# Shaping a nanobody to the strand surface of a DUF3833 protein

This site asks a binder to cover an exposed tryptophan and phenylalanine while accommodating the arginines and acidic residues around them. The target is a DUF3833 family protein from Candidatus Odyssella sp., possibly a single domain of it.

Target sequence: MDAISADCARLPAKALGAFAFEEFFLGSIGGSGFVEDRRGRVRRAFTVEMQGYWSGPDFVLDEVFRFRDGEIQRRSWRVTCAGGGRYWAAADDIVGFAEGTAGPGSIRWRYRLLVPVGRRKIAISFDDRMHLMDDGTLLDVSDMRKFGIRVGRLVLALARRP

Starting nanobody: QVQLVESGGGVVQTGDSLMLSCTVSGHISSYSISGWFRQTPRKQREFVAAIDSGTGATIYGNSVKGRFTVSRDNAKNMVYLRMNSLKPEDTAVYFCAVRDPDDDSGDGSLSFEYWGQGTQVTVSS

Backbone model:
Amino acid sequence: MDAISADCARLPAKALGAFAFEEFFLGSIGGSGFVEDRRGRVRRAFTVEMQGYWSGPDFVLDEVFRFRDGEIQRRSWRVTCAGGGRYWAAADDIVGFAEGTAGPGSIRWRYRLLVPVGRRKIAISFDDRMHLMDDGTLLDVSDMRKFGIRVGRLVLALARRP
Amino acid sequence: QVQLVESGGGVVQTGDSLMLSCTVSGHISSYSISGWFRQTPRKQREFVAAIDSGTGATIYGNSVKGRFTVSRDNAKNMVYLRMNSLKPEDTAVYFCAVRDPDDDSGDGSLSFEYWGQGTQVTVSS
């Protein structure tokens, strides 16, 4: 019996006792968060709206971040199950691809995001550690690093919308 | 002692198909991640596609999704990239690379350990 599949719908991480990314993020997701600098000062607050849906074998997650200062950032992830509770994802502003690893009630994503700074874009490494709370909230604490040095932190709370 | 040699590049027309091959010499774990990258003179190296040798999972860069297919033959230590519906913007030197699936020392997919010398693909309009 073939237990290896790239199709999330055919062998979900839940069957392995792990957080099923494609189940939590299916449909409408909303949330709020903020970015801290390296000294712990809140620099930017934001809301986010997400829509997750299947497009053939890929799970698509569309995100709209609305920052308090008026900036809007949009990103569309194409997510593929890599098997064994692992996920890969790609987006236009990601260097290479993102790697996700699900565990019981949790998922960790690692990737490099091109962040605009003035007229330039710089690659910032993100290490997102997401945990599902008993009330259904998905809490994320992300370390942001450049050249191995933490330059900030992102905190984000997400909830499924009916 | 791992060496990677790409082949199959050439000059083709817009809309053509082409298949690149990568021969892997030496022993890499059957669970290695294999990837294709491409480089143009005016841009940084771009991720094209990757495949996990153990699970068969694949992922594609957004610019090639739906047009390119990565595959491999473990018995022959070969990695392939089939490129369909080629466009002038696909013109580049294409590199294959491999890495250990357990390597978490890099910032995601960019920590490939072994690289080939590259093969030129030129797509004429």
């Amino acid at each position: 019996m073939d237990a290896i599949s790239a199709d999330c719908a055919r062998l979900p991480a839940k069957a392995l006792g792990a957080f099923a990314f494609e189940e939590f993020f299916l449909g409408s997701i909303g949330g709020s968060g903020f970015v801290e600098d390296r000294r712990g000062r809140v620099r930017r607050a934001f809301t986010v709206e997400m829509q997750g849906y299947w497009s053939g074998p890929d799970f698509v997650l569309d995100e709209v971040f609305r920052f308090r200062d008026g900036e809007i950032q949009r990103r569309s992830w194409r997510v593929t199950c890599a098997g064994g509770g692992r996920y890969w994802a790609a987006a236009d502003d990601i260097v290479g691809f993102a790697e996700g690893t699900a565990g019981p009630g949790s998922i960790r994503w690692r990737y490099r995001l091109l962040v605009p700074v003035g007229r330039r874009k710089i690659a910032i490494s993100f290490d997102d550690r997401m945990h599902l709370m008993d009330d259904g909230t998905l809490l994320d604490v992300s370390d942001m690093r450049k050249f191995g040095i933490r330059v900030g932190r992102l905190v984000l709370a997400l909830a499924r919308r009916p | 002692q791992v060496q990677l040699v790409e082949s199959g590049g050439g000059v083709v027309q817009t809309g053509d198909s082409l298949m690149l091959s990568c021969t892997v010499s030496g022993h890499i774990s059957s669970y290695s991640i294999s990837g294709w990258f491409r480089q143009t003179p005016r841009k940084q190296r771009e991720f094209v596609a990757a495949i996990d040798s153990g699970t068969g999972a694949t992922i594609y860069g957004n610019s090639v999704k739906g047009r390119f297919t990565v595959s491999r033959d473990n018995a022959k230590n070969m990695v392939y990239l089939r490129m369909n519906s080629l466009k002038p913007e696909d013109t580049a030197v294409y590199f294959c690379a491999v890495r250990d699936p357990d390597d978490d020392s890099g910032d995601g997919s960019l920590s490939f350990e072994y690289w080939g010398q590259g093969t030129q693909v030129t797509v004429s309009s």

All structures and effects described here were computed for the modelled interface, and none was measured. Numbering is sequential along each chain and follows no antibody scheme. Every swap is in the nanobody, and the baseline is the best design up to that point.

## Ala57→Leu/Asp104→Val

In CDR2, Ala57 rested on target Ala82, while Asp104 in CDR3 formed a salt bridge with target Arg110. The swaps weakened the predicted interaction relative to the baseline. Leucine additionally reached target Thr80 and Trp88, but valine found no steady partner. The lost bridge may have outweighed the added packing.

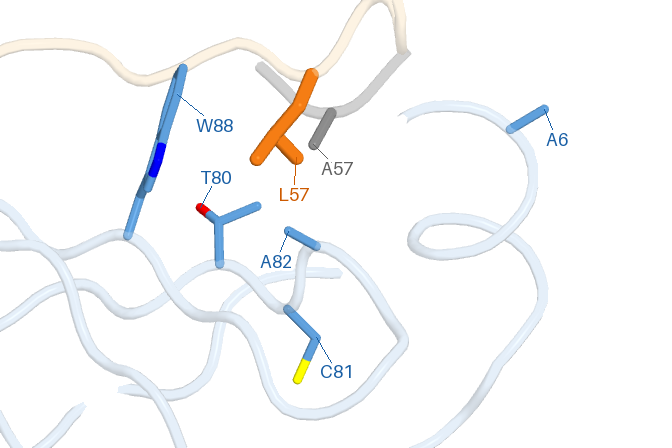
Ala57→Leu near target Thr80, Ala82 and Trp88, with the old side chain gray, the new one orange and target residues blue. Here and below, any dashes link polar atoms that lie close in one sampled model; some don't hold up in repeat predictions, and the text doesn't count them.

## Asp52→Tyr/Asp107→Tyr

Asp52 in CDR2 paired with target Arg86 and touched Trp88; Asp107 in CDR3 engaged target Arg112 and Ser125. This variant was predicted to perform on par with the baseline, which stayed unchanged. Tyr52 hydrogen-bonded to target Arg86 and kept the Trp88 contact, while Tyr107 lay against target Arg110. Aromatic packing on arginines perhaps offset the lost salt bridges.

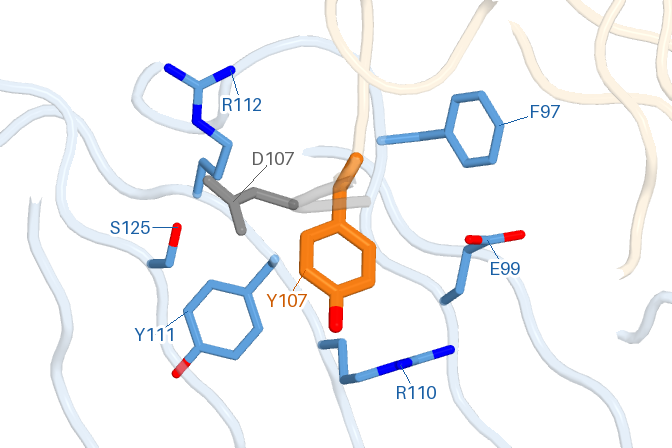
Asp107→Tyr near target Arg110, Arg112 and Ser125.

## Ile33→Leu/Asp104→Phe

Ile33 in CDR1 sat on target Trp88, and Asp104 paired with target Arg110. These swaps greatly loosened predicted binding. Leu33 added target Phe97, though the binder's Ala50 lost it, and Phe104 merely leaned on the arginine. Both variants lacking Asp104 had fallen behind, suggesting that its charge mattered, although neither isolated it.

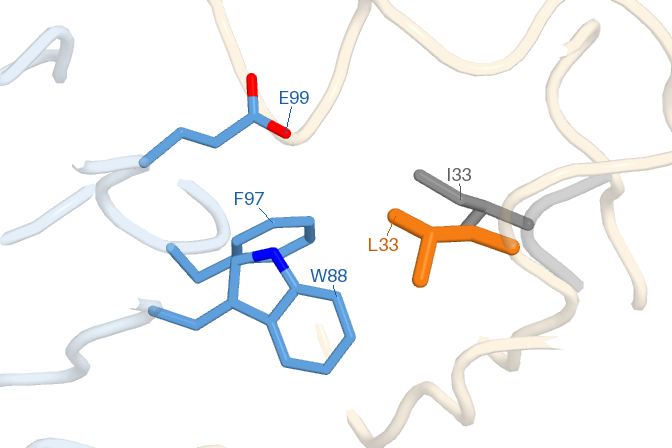
Ile33→Leu near target Trp88 and Phe97.

## Asp52→Asn/Thr55→Tyr

Asp52 paired with target Arg86, and its CDR2 neighbour Thr55 hydrogen-bonded to the backbone of target Ala82. The modelled interaction became stronger, making this the new baseline. Asn52 took over that backbone bond, while Tyr55 covered target Leu11, Ala82 and Gly83 and bonded to the Gly84 backbone. The binder's Asp102 picked up target Arg86. The pair apparently added packing while replacing the polar contacts it gave up.

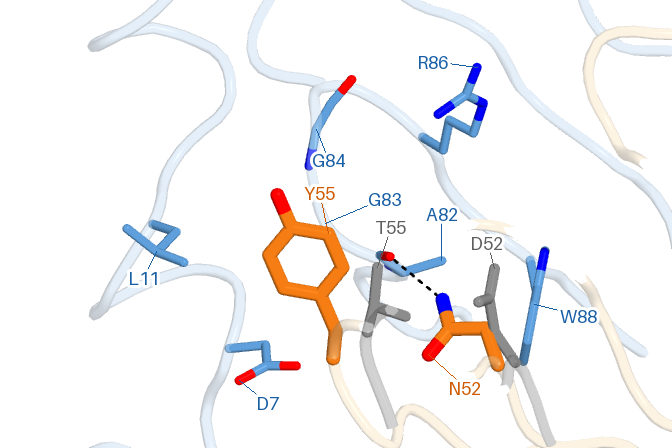
Asp52→Asn/Thr55→Tyr near target Leu11, Ala82, Gly83, Gly84 and Arg86.

## Tyr31→Arg/Leu110→Val

Tyr31 in CDR1 grazed target Arg86, and Leu110 in CDR3 contacted target Val95 and Arg112. The variant performed about as well in the prediction and was not adopted. Arg31 had no steady partner, and Val110 settled on target Phe97. The binder's Gly108 gained a backbone bond with target Tyr111, possibly balancing Asp107's lost bridge to target Arg112.

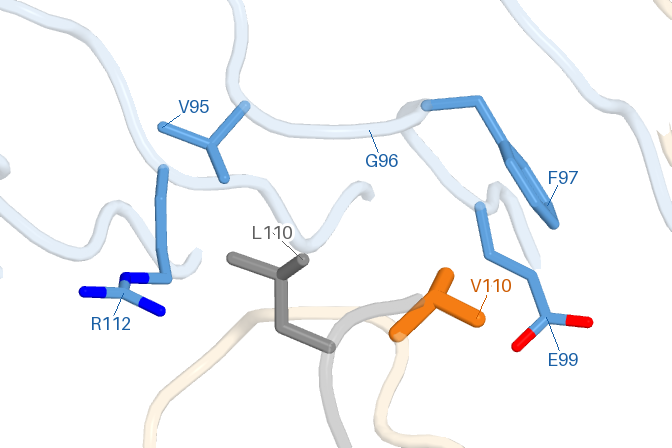
Leu110→Val near target Val95, Phe97 and Arg112.

## Ile33→Pro/Gly106→Gln

Ile33 now touched target Trp88 and Phe97, while the backbone of Gly106 in CDR3 bonded to target Arg110. The swaps tightened predicted binding and were carried forward. Proline kept both aromatic contacts, glutamine made no lasting contact, and the binder's Tyr31 gained target Gly83 and Gly84. Proline may have stiffened CDR1 in a useful shape, but the swaps were not tested separately.

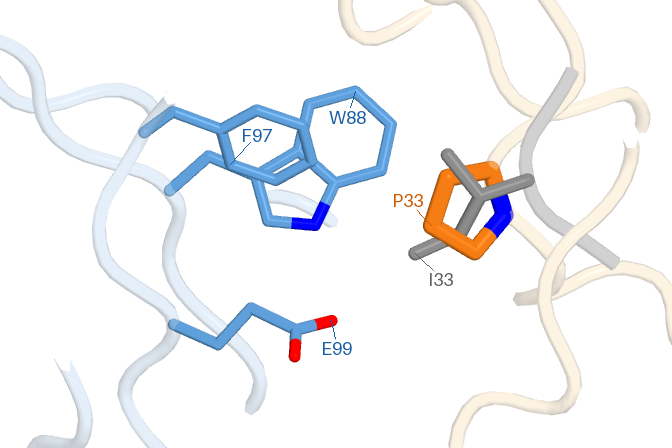
Ile33→Pro near target Trp88 and Phe97.

## Tyr31→Glu/Tyr55→His

Tyr31 lay over target Gly83, Gly84 and Arg86, and Tyr55 over target Leu11, Ala82 and Gly83. The predicted interaction became much weaker. The pose shifted, leaving Glu31 unpartnered and His55 against target Arg10, and the binder's Asn52 lost its backbone bond. Removing both tyrosines probably left this edge poorly anchored.

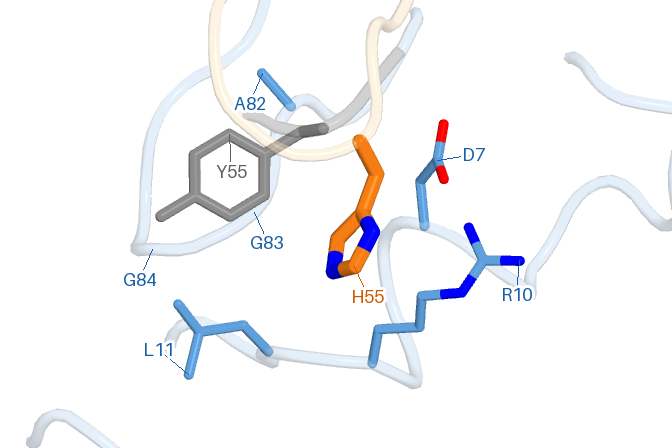
Tyr55→His near target Arg10, Leu11, Ala82 and Gly83.

## Gly108→Asp/Leu110→His

In CDR3, Gly108 shared a backbone hydrogen bond with target Tyr111, and Leu110 now rested on target Phe97 and Glu99. The variant fared worse than the baseline in the model. Asp108 found no stable partner, and His110 moved to target Arg112. Losing the backbone bond, the nonpolar packing or both could account for this.

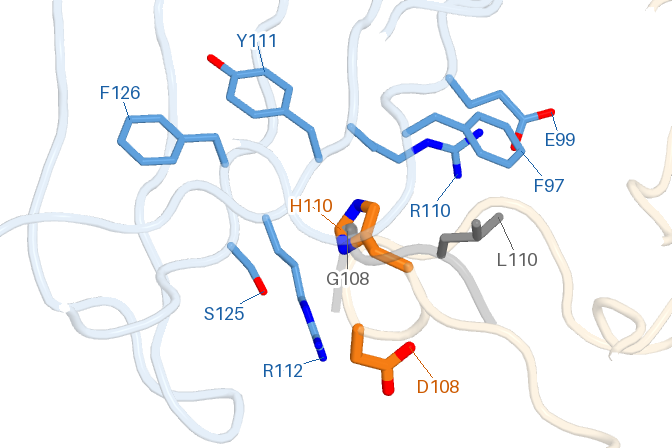
Gly108→Asp/Leu110→His near target Phe97, Tyr111 and Arg112.

## Tyr31→Gly/Leu110→Ala

Tyr31 covered target Gly83, Gly84 and Arg86, and Leu110 met target Phe97 and Glu99. These swaps loosened predicted binding. Glycine held no contact and alanine only brushed target Phe97, so the likely cost was lost packing with nothing comparable in return.

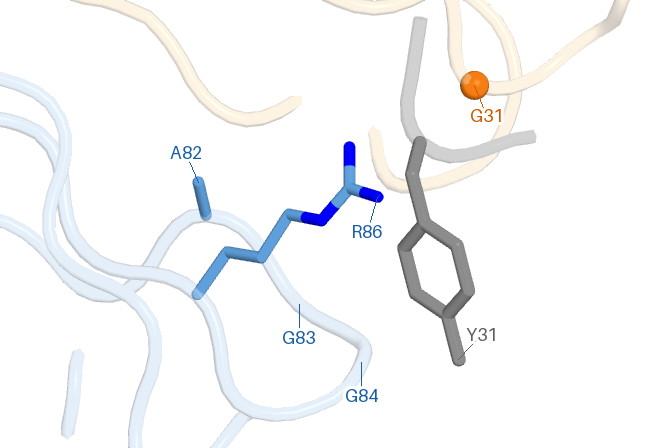
Tyr31→Gly near target Gly83, Gly84 and Arg86.

## Tyr55→Asn/Gly108→Val

Tyr55 spanned target Leu11, Ala82 and Gly83, while Gly108 bonded to the backbone of target Tyr111. The computed interaction weakened sharply. Asn55 offered only a hydrogen bond to the target Ala82 backbone, and Val108 traded the backbone bond for contact with target Arg110. The binder's Tyr31 also left the target's glycines, hinting that the tyrosines had supported each other.

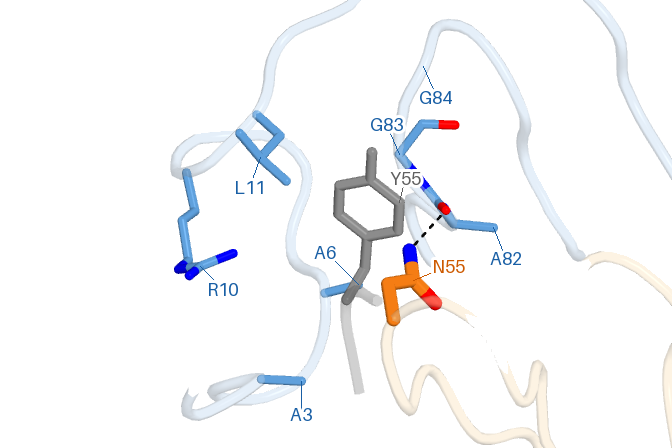
Tyr55→Asn near target Leu11, Ala82 and Gly83.

## Gly108→Asn/Leu110→Arg

Gly108 held the backbone of target Tyr111, with Leu110 against target Phe97 and Glu99. This variant was predicted to perform far worse. In a shifted pose, Asn108 moved onto target Phe97 and Glu99, Arg110 of the binder found no steady partner, and its Tyr31 lost its packing. A positive charge may have been unwelcome so near the target's arginines.

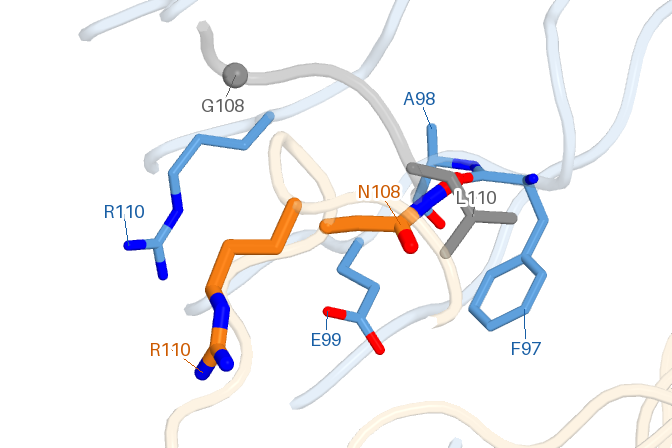
Gly108→Asn/Leu110→Arg near target Phe97, Glu99 and Arg110, with the old binder laid onto the new pose.

## Thr58→Tyr/Leu110→Pro

Thr58 in CDR2 only skimmed target Thr80 and Trp88, whereas Leu110 sat on target Phe97 and Glu99. The swaps loosened modelled binding considerably. Tyr58 remained peripheral, Pro110 kept only target Glu99, and the binder's Tyr31 came away. Proline may have distorted CDR3 as well as giving up the phenylalanine contact.

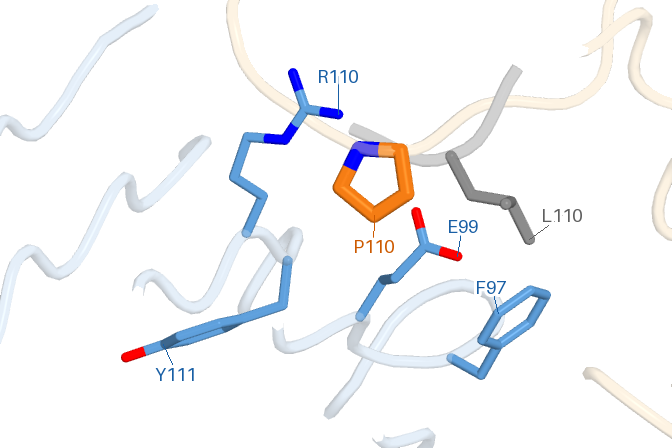
Leu110→Pro near target Phe97 and Glu99.

## Thr58→Ile/Leu110→Lys

Thr58 again started at the fringe of target Thr80 and Trp88, and Leu110 on target Phe97 and Glu99. The predicted interaction was far weaker. Ile58 gained nothing, Lys110 merely grazed target Arg112, and the pose shifted, dislodging the binder's Tyr31. As with arginine, a cation seemed a poor substitute for leucine.

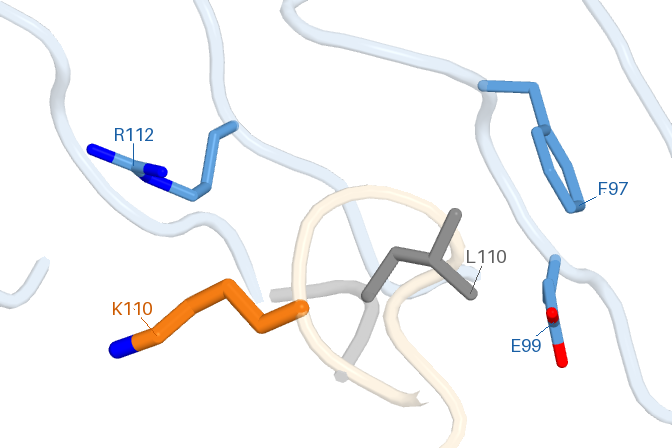
Leu110→Lys near target Phe97, Glu99 and Arg112.

## Asp102→Ser/Asp107→Ser/Gly108→Tyr

Within CDR3, Asp102 paired with target Arg86, Asp107 lightly touched target Arg112, Ser125 and Gly148, and Gly108 bonded to target Tyr111. The variant performed worse in the prediction. The serines made little contact, Tyr108 reached target Asp127 and Arg145, and the binder's Asp104 lost a bridge to target Arg108. The new packing apparently could not repay the missing polar interactions.

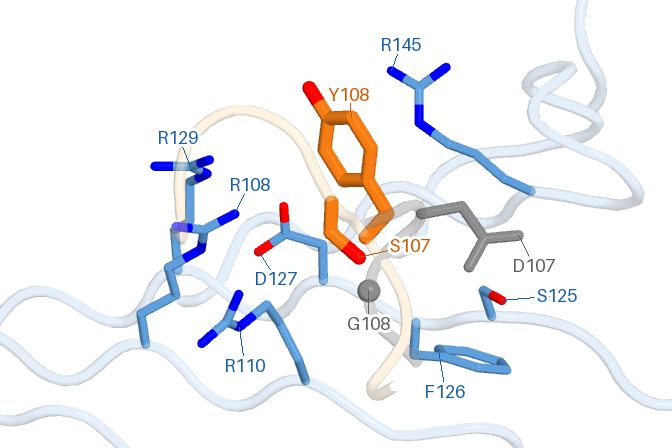
Asp107→Ser/Gly108→Tyr near target Arg108, Arg110, Asp127 and Arg145.

## Ile59→Tyr/Asp103→Glu/Phe112→Tyr

Ile59 in CDR2 nestled among target Trp88, Ala89, Ala90 and Phe97. In CDR3, the Asp103 backbone bonded to target Arg110, and Phe112 touched target Phe97. These swaps greatly loosened predicted binding. The model could not place the nanobody reliably, so no new contacts could be read. Crowding of the aromatic patch by larger, more polar side chains is one possibility.

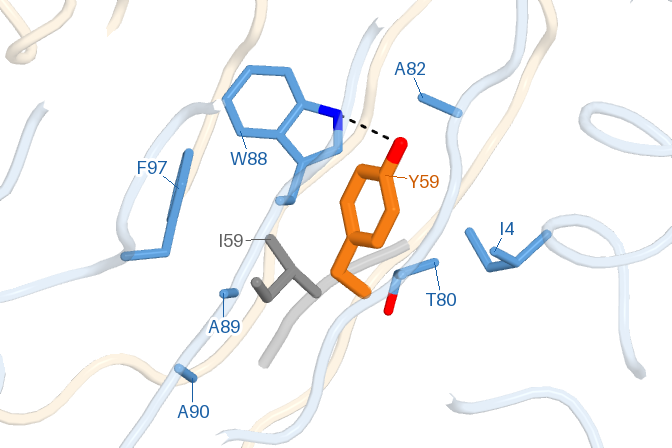
Ile59→Tyr near target Trp88, Ala89, Ala90 and Phe97.

## Pro33→Ile/Tyr55→Thr/Gln106→Gly

Pro33 touched target Trp88 and Phe97, Tyr55 covered target Leu11, Ala82 and Gly83, and Gln106 had no regular partner. Restoring the starting residues made the predicted interaction much weaker. Ile33 kept only target Trp88, Thr55 engaged only target Ala82, Gly106 brushed target Arg110, and the binder's Tyr31 lost its packing. Asn52, the only swap left, evidently could not sustain the earlier gains alone.

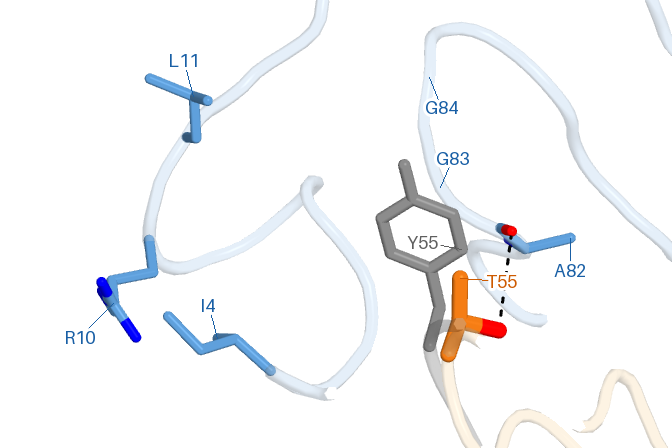
Tyr55→Thr near target Leu11, Ala82 and Gly83.

## Tyr31→Glu/Pro101→Tyr/Ser111→Glu

Tyr31 rested on target Gly83, Gly84 and Arg86. In CDR3, Pro101 just reached target Arg86 and Arg110, and Ser111 had no steady contact. The variant was predicted to outperform the baseline and replaced it. In a shifted pose, Glu31 formed a salt bridge with target Arg86 and Glu111 one with target Arg112. Tyr101 lay against target Arg86 and Glu99 and hydrogen-bonded to target Trp88 and Glu99. Glu31 had gone unpaired alongside His55, so its value probably depended on its neighbours.

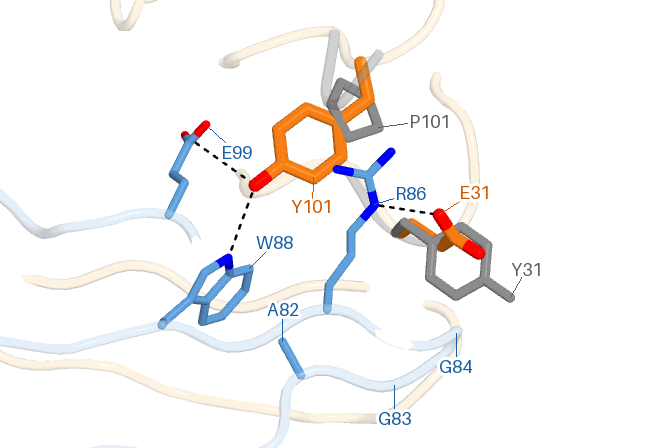
Tyr31→Glu/Pro101→Tyr near target Arg86, Trp88 and Glu99.

## The resulting design

The best design carried Tyr31→Glu/Ile33→Pro/Asp52→Asn/Thr55→Tyr/Pro101→Tyr/Gly106→Gln/Ser111→Glu. Its interface was modelled with confidence, and it was predicted to bind far better than the starting nanobody.

Final sequence: QVQLVESGGGVVQTGDSLMLSCTVSGHISSESPSGWFRQTPRKQREFVAAINSGYGATIYGNSVKGRFTVSRDNAKNMVYLRMNSLKPEDTAVYFCAVRDYDDDSQDGSLEFEYWGQGTQVTVSS

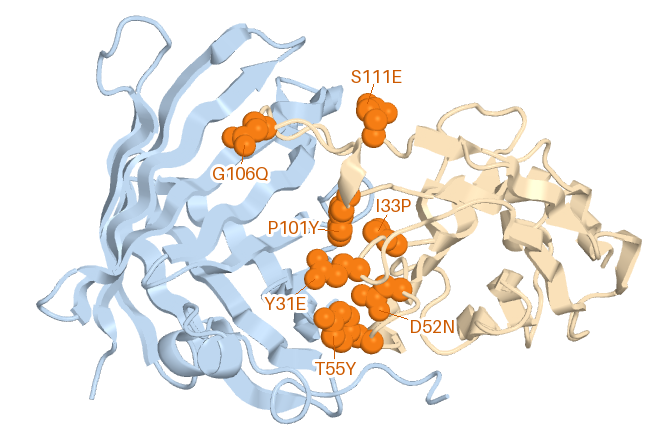
The final complex, with the target pale blue, the binder pale orange and side chains that differ from the start as orange spheres.

## What this target wants

The predictions favored nonpolar cover for target Trp88 and Phe97, supplied by the binder's Pro33, Phe47, Ala57, Ile59 and Phe112. Beside this patch, they favored tyrosine at binder position 55 over target Leu11, Ala82 and Gly83, with Asn52 bonding to the target backbone. Tyrosine at binder position 101 offered both packing and hydrogen bonds.

Around the rim, they favored complementary charges: binder Glu31, Asp104 and Glu111 facing target Arg86, Arg110 and Arg112, and binder Lys65 and Arg99 facing target Asp58 and Glu99. Binder position 110 suited leucine, with valine tolerated in one variant, and position 108 was best left as glycine.

The predictions argued against smaller residues at binder position 55, nonpolar replacements for Asp104, and cations or proline at 110. Enlarging binder Ile59 and Phe112 together also looked risky. Because every variant combined swaps, these preferences are inferences from combinations.